Nanobody replacements against a plant MADS-box protein

Our target was a MADS-box domain-containing protein from Mesangiospermae.

Target sequence: MAGKRERIAIRRIDNLAARQVTFSKRRRGLFKKAEELSILCDAEVGLVVFSATGKLFNFASSRT

Starting nanobody, numbered sequentially along the chain: QVQLVESGGGSVQAGGSLRLSCAASGSTLSKYNIGWFRQAPGKEREGVAALLPGGRPPYYANSVKGRFTVSLDNAKNTVYLQMNSLKPEDTALYYCAAEKVRPGPSNFGESADYWGQGTQVTVSA

A model of the two together, with the target as the first chain:
Amino acid sequence: MAGKRERIAIRRIDNLAARQVTFSKRRRGLFKKAEELSILCDAEVGLVVFSATGKLFNFASSRT
Amino acid sequence: QVQLVESGGGSVQAGGSLRLSCAASGSTLSKYNIGWFRQAPGKEREGVAALLPGGRPPYYANSVKGRFTVSLDNAKNTVYLQMNSLKPEDTALYYCAAEKVRPGPSNFGESADYWGQGTQVTVSA
Repeated sequence: MAGKRERIAIRRIDNLAARQVTFSKRRRGLFKKAEELSILCDAEVGLVVFSATGKLFNFASSRT
Repeated sequence: QVQLVESGGGSVQAGGSLRLSCAASGSTLSKYNIGWFRQAPGKEREGVAALLPGGRPPYYANSVKGRFTVSLDNAKNTVYLQMNSLKPEDTALYYCAAEKVRPGPSNFGESADYWGQGTQVTVSA
């Protein structure tokens, strides 16, 4: 397969501990990007994530 | 000091409906992030629905989408949770919570400023 990279398929992580670690990491990065959009680009952003274990995480940009 | 008082819980058979109310005093709910949570015996409290300020649509956990609806009545300073097509798995103590809007993301269940006392919902098979 010289010279071409395959896209990595996104699949559910089967190991529960690894899944929880990945969720926390990806959630923090996602929310950081949402906050950056809000500040850098003056974007109005609302974001809510419900985890598989029932945690509720939210971010809303504020317009004053 | 904001106080939140839930009401409207009760016992119903599977397939039934209930409407929960969360009446607030001490401040205007429309300025807060608002959440509905539930906790079944022996389980961790879980988020059910969220309503953020700014005219955003409500957000729902996958387990309740299409069955539960959140609404806010500004004149009565009361948030509602309409629960339709109830299942035995919905049996829990239901709480409303309010959180001041702050810069940056939050874990609502850990950062909420005010909680109601809870109202019991029991769904029999």

Every structure and binding effect here was computed, and none was measured.

The first candidate carried R56G in the nanobody's CDR2 loop, and predicted binding was unchanged. This removed a long, positively charged side chain, but neither version could be placed reliably on the target. The starting design remained the current lead.

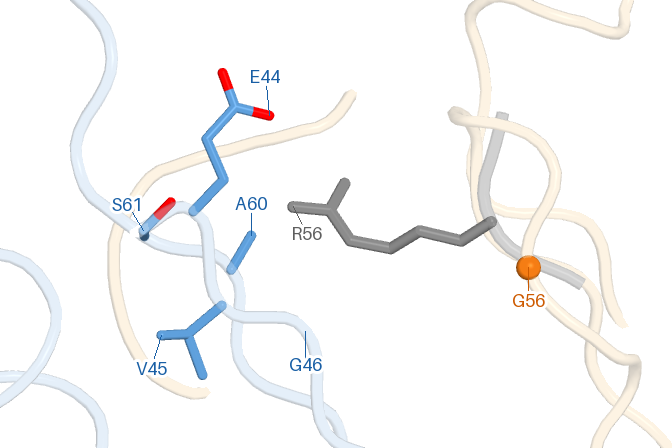
Binder R56G beside target E44, V45, G46, A60 and S61, with the old side chain gray, the new one orange and target residues blue. In every panel, a dashed line is a polar contact in that particular model; the description keeps to bonds found in a majority of the models.

Next came G104S in CDR3, which made no real difference to predicted affinity. Serine added a small polar group, the binding geometry stayed uncertain, and the replacement was set aside.

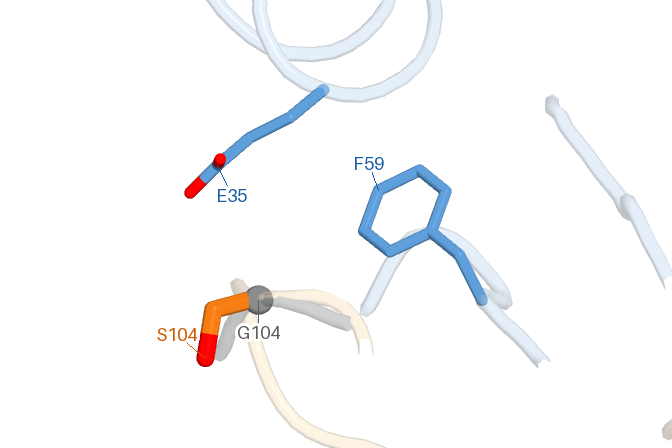
Binder G104S with target E35 and F59.

Back in CDR2, Y59M left predicted binding about level. With no dependable model of either the aromatic ring or the flexible methionine against the target, there were no contacts to compare. Tyrosine stayed.

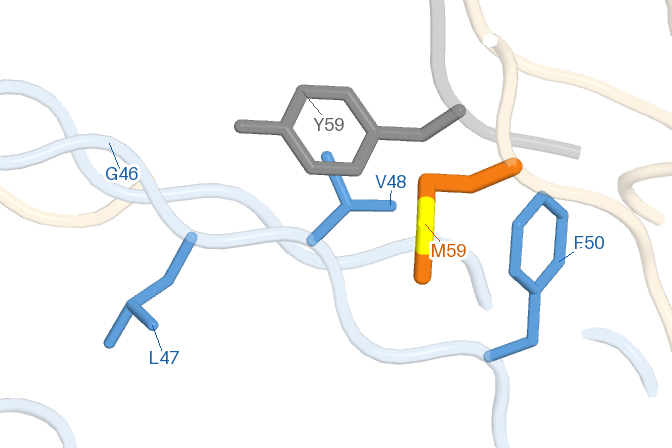
Binder Y59M near target G46, L47, V48 and F50.

G104E and F108V, made together in CDR3, brought a predicted loss. One added a negative charge and the other shrank a hydrophobic side chain. Without a trustworthy complex or a test of each alone, neither could be blamed, and both were dropped.

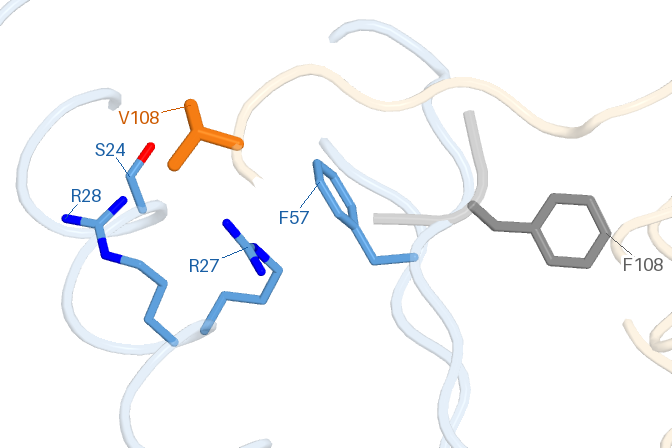
Binder F108V with target S24, R27, R28 and F57, the old binder laid onto the new pose.

With R56T, predicted affinity held steady. Threonine, like glycine before it, removed this CDR2 charge without settling the nanobody's position, so arginine was retained.

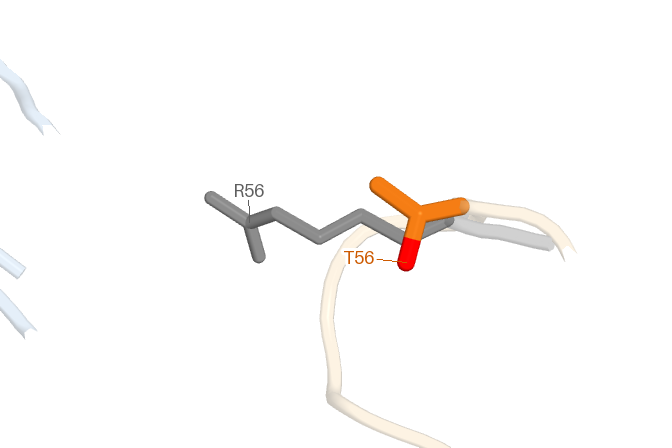
Binder R56T, the old binder laid onto the new pose, with no target residue near enough to draw.

E99Y, near the start of CDR3, reduced predicted binding. An acidic side chain gave way to a bulky aromatic one, but the models were too uncertain to show why that hurt. The current lead stood.

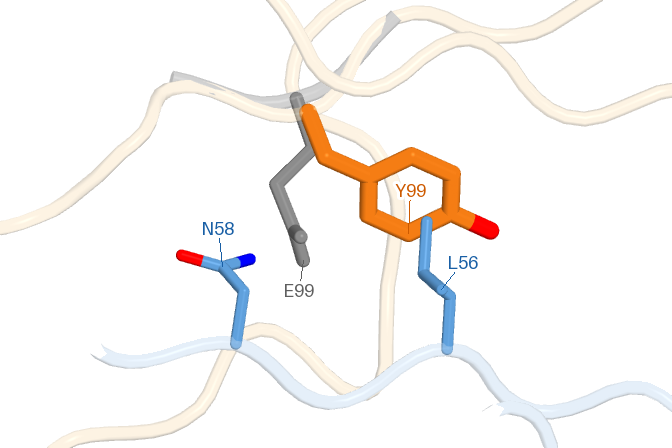
Binder E99Y with target L56 and N58, the old binder superimposed on the new pose.

Farther along CDR3, N107Q produced neither a predicted gain nor a loss. It lengthened an amide side chain by one carbon, left the complex unresolved, and was not kept.

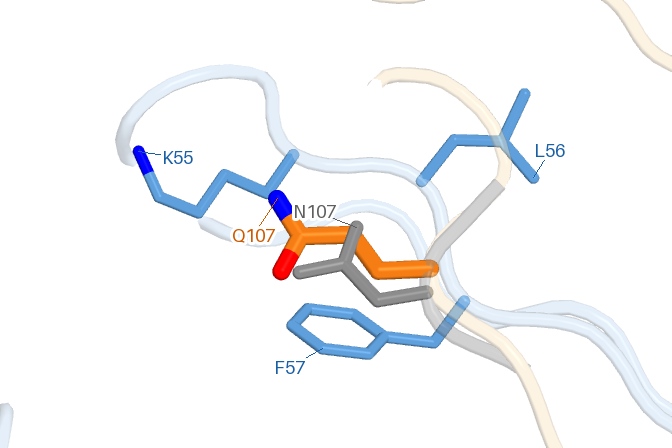
Binder N107Q alongside target K55, L56 and F57.

Predicted affinity was then tested with E99T, and it fell. Threonine was short, branched and neutral, so simply removing the glutamate's charge was evidently not enough. There were no reliable contacts to interpret, and the starting design was still the current lead.

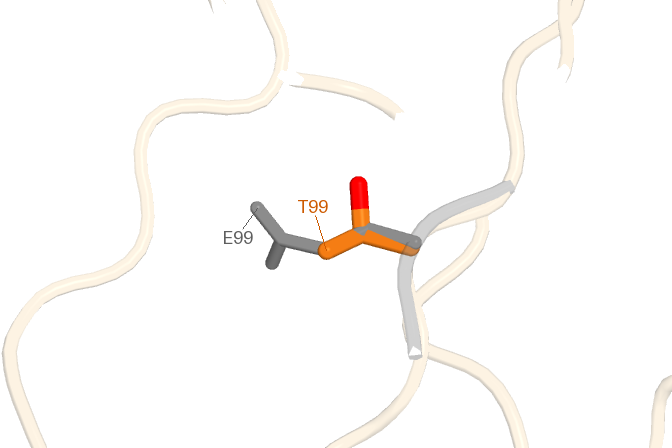
Binder E99T, the old binder overlaid on the new pose, with no target residue within drawing distance.

At the same position, E99Q improved predicted binding. The nanobody now took up a credible position on the target, with its Q99 hydrogen-bonded to target N58. Glutamine kept glutamate's reach but exchanged the carboxylate for a neutral amide, able to donate hydrogen bonds as well as accept them. Since tyrosine and threonine had both done worse than glutamate, the likely requirement was a suitable polar group at a suitable distance. This candidate became the current lead.

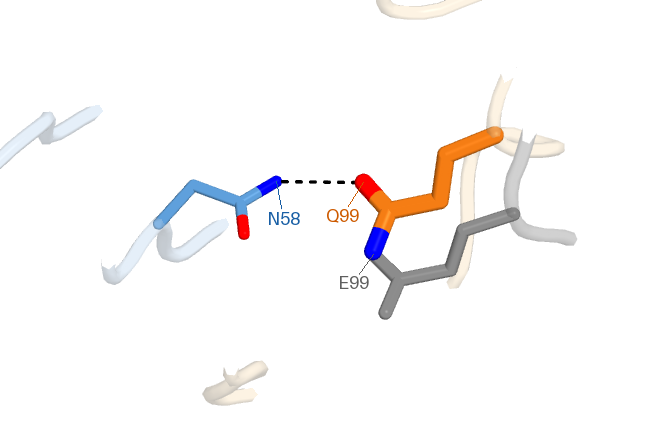
Binder E99Q and target N58.

On that background, A50N in CDR2 and N107P in CDR3 caused a large predicted loss. In the current lead, binder A50 grazed target F50 and L56, while binder N107 rested against target F57. After the replacements, the nanobody could no longer be placed with confidence. Asparagine may have crowded a hydrophobic patch with a polar group, or proline may have distorted the loop's backbone. The two effects could not be separated, and the pair was discarded.

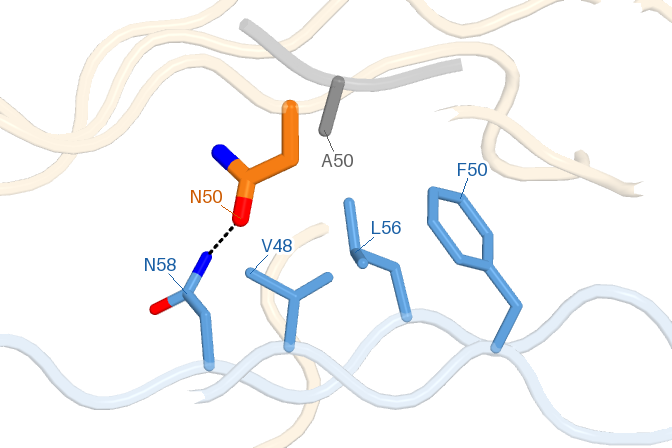
Binder A50N among target V48, F50, L56 and N58.

N107K on its own lowered predicted affinity. The lysine kept asparagine's contact with target F57 and also lay against target K55, while binder Y59 lost its packing against target F50. Bringing two positive charges together may have outweighed the extra contact. Asparagine stayed.

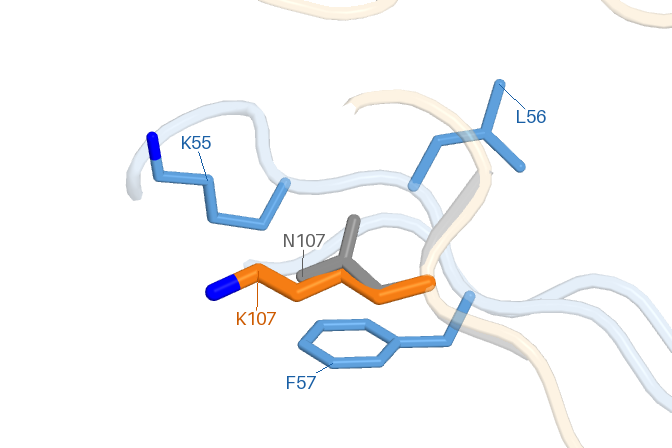
Binder N107K with target K55, L56 and F57.

Nearby in CDR3, P105V gave a predicted loss. Proline and valine both sat against target F31 and F59, so the contacts did not explain the difference. Perhaps proline's ring held the loop in a shape that suited those aromatic side chains. The current lead kept its proline.

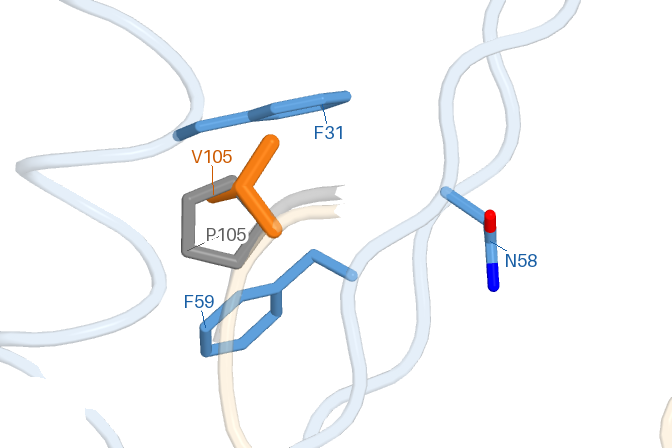
Binder P105V beside target F31, N58 and F59.

Another CDR3 candidate combined R102Y with F108W, and predicted affinity fell sharply. Binder R102 had only brushed target A60, whereas binder F108 had both packed against target L56 and shared a backbone hydrogen bond with it. The new candidate had no convincing bound arrangement. The larger tryptophan might have prised the backbones apart, although the loss of arginine could also have mattered. Neither replacement went forward.

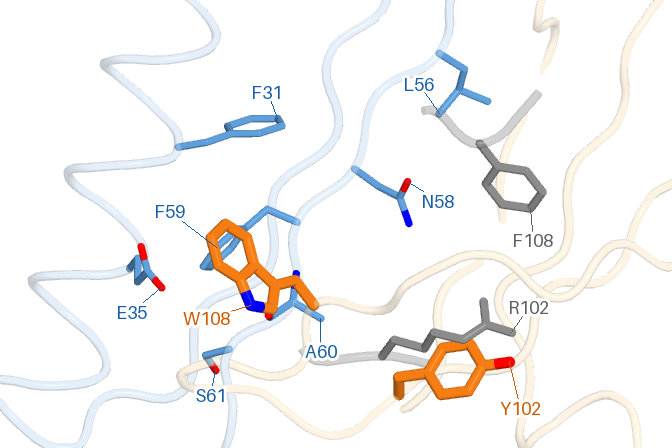
Binder F108W and R102Y laid onto the earlier design's pose, with target residues including F31, L56, N58, F59 and A60.

P53A in CDR2, paired with G104I in CDR3, yielded a predicted gain. Binder position 53 had no lasting contact with the target before or after. Binder G104 had made a backbone hydrogen bond with target A60, which isoleucine exchanged for light contacts with target E35, N58 and F59.

Elsewhere, binder R56 gained a hydrogen bond to the backbone of target V45 and packing against target G46. Binder S106 gained a hydrogen bond to target N58, while binder P103 lost its contact with target S62. That pattern suggested that both loops had settled differently, though neither replacement could take the credit alone. Both joined E99Q in the current lead.

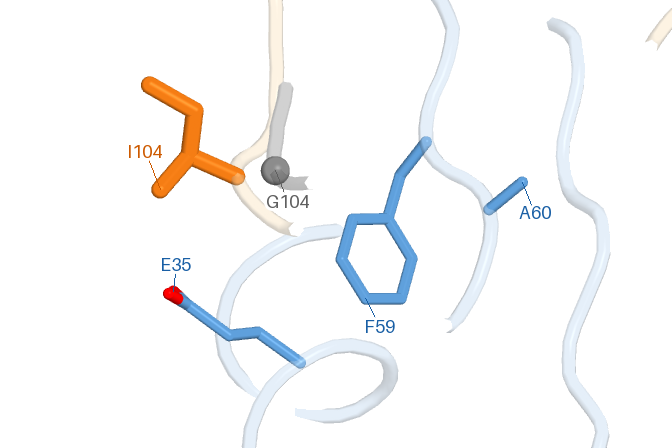
Binder G104I with target E35, F59 and A60.

In CDR1, N33H raised predicted affinity. Asparagine had lightly touched target N58, and histidine kept that contact while just reaching target A60. Binder P103 regained its packing against target S62, and binder Y59 lost its packing against target F50. The ring may have filled the space beside the target's strand better, but such faint contacts offered only a partial explanation. N33H was carried into the current lead.

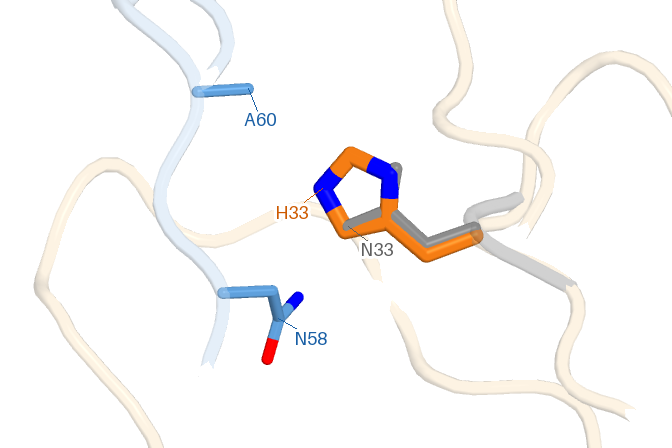
Binder N33H near target N58 and A60.

V101Q and P103R, both in CDR3, left predicted binding essentially unchanged. Binder V101 had no consistent partner, while glutamine skimmed target R63. Arginine traded proline's packing against target S62 for glancing contacts with target E35, F59, A60 and R63, and binder P105 picked up packing against target E35. These additions may only have offset what was lost, and the pair was not adopted.

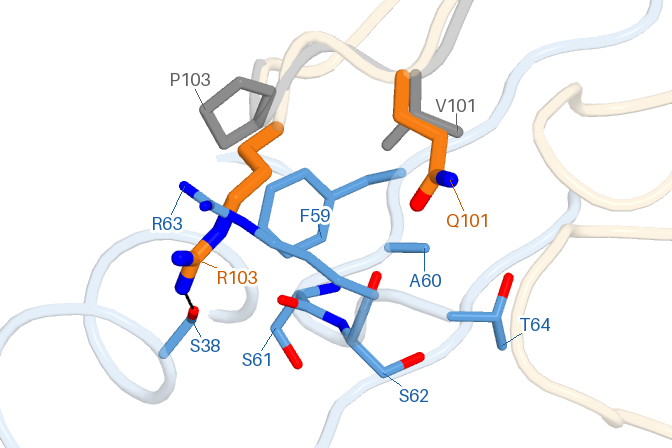
Binder P103R and V101Q with target residues including F59, A60, S62 and R63.

The best design overall therefore carried N33H, P53A, E99Q and G104I. Its predicted binding was greatly improved over the start, and its interface was modelled with moderate confidence.

Final nanobody: QVQLVESGGGSVQAGGSLRLSCAASGSTLSKYHIGWFRQAPGKEREGVAALLAGGRPPYYANSVKGRFTVSLDNAKNTVYLQMNSLKPEDTALYYCAAQKVRPIPSNFGESADYWGQGTQVTVSA

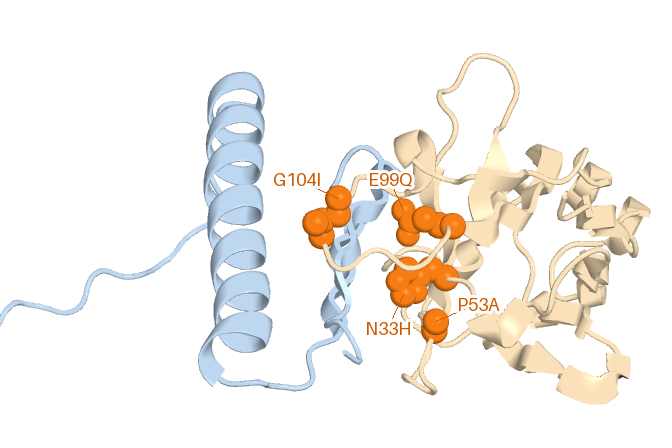
The whole final complex, with the target pale blue, the binder pale orange and side chains that differ from the start as orange spheres.

So what did this target want from a binder? The predictions favored pairing with its strands through backbone hydrogen bonds, from binder G47, S106 and F108 to target G54, N58 and L56, respectively. Around those bonds, they favored covering hydrophobic side chains, mostly with nonpolar partners. Binder F37 and F108 met target L56, the small binder A50 fitted against target V48 and L56, and binder L52 and Y59 covered target V48. Binder A61 lay against target F50, the rigid binder P105 against target F31 and F59, and the neutral binder N107 against target F57.

Among polar groups, the clearest preference was for glutamine at binder position 99, reaching target N58. Histidine was favored at binder position 33, and A53 with I104 as a pair. Binder R56 ended with a salt bridge to target E44 and hydrogen bonds to target V45 and S61, although it and binder Y59 were varied only before the complex was well defined, leaving their importance open.

The predictions argued against tyrosine or threonine at binder position 99, valine at 105, and lysine at 107 next to target K55. They also disfavored G104E with F108V and, most strongly, A50N with N107P and R102Y with F108W. Those pairs isolated no single cause, but they suggested keeping binder position 50 small and nonpolar, and preserving F108 and the backbone shape beside it.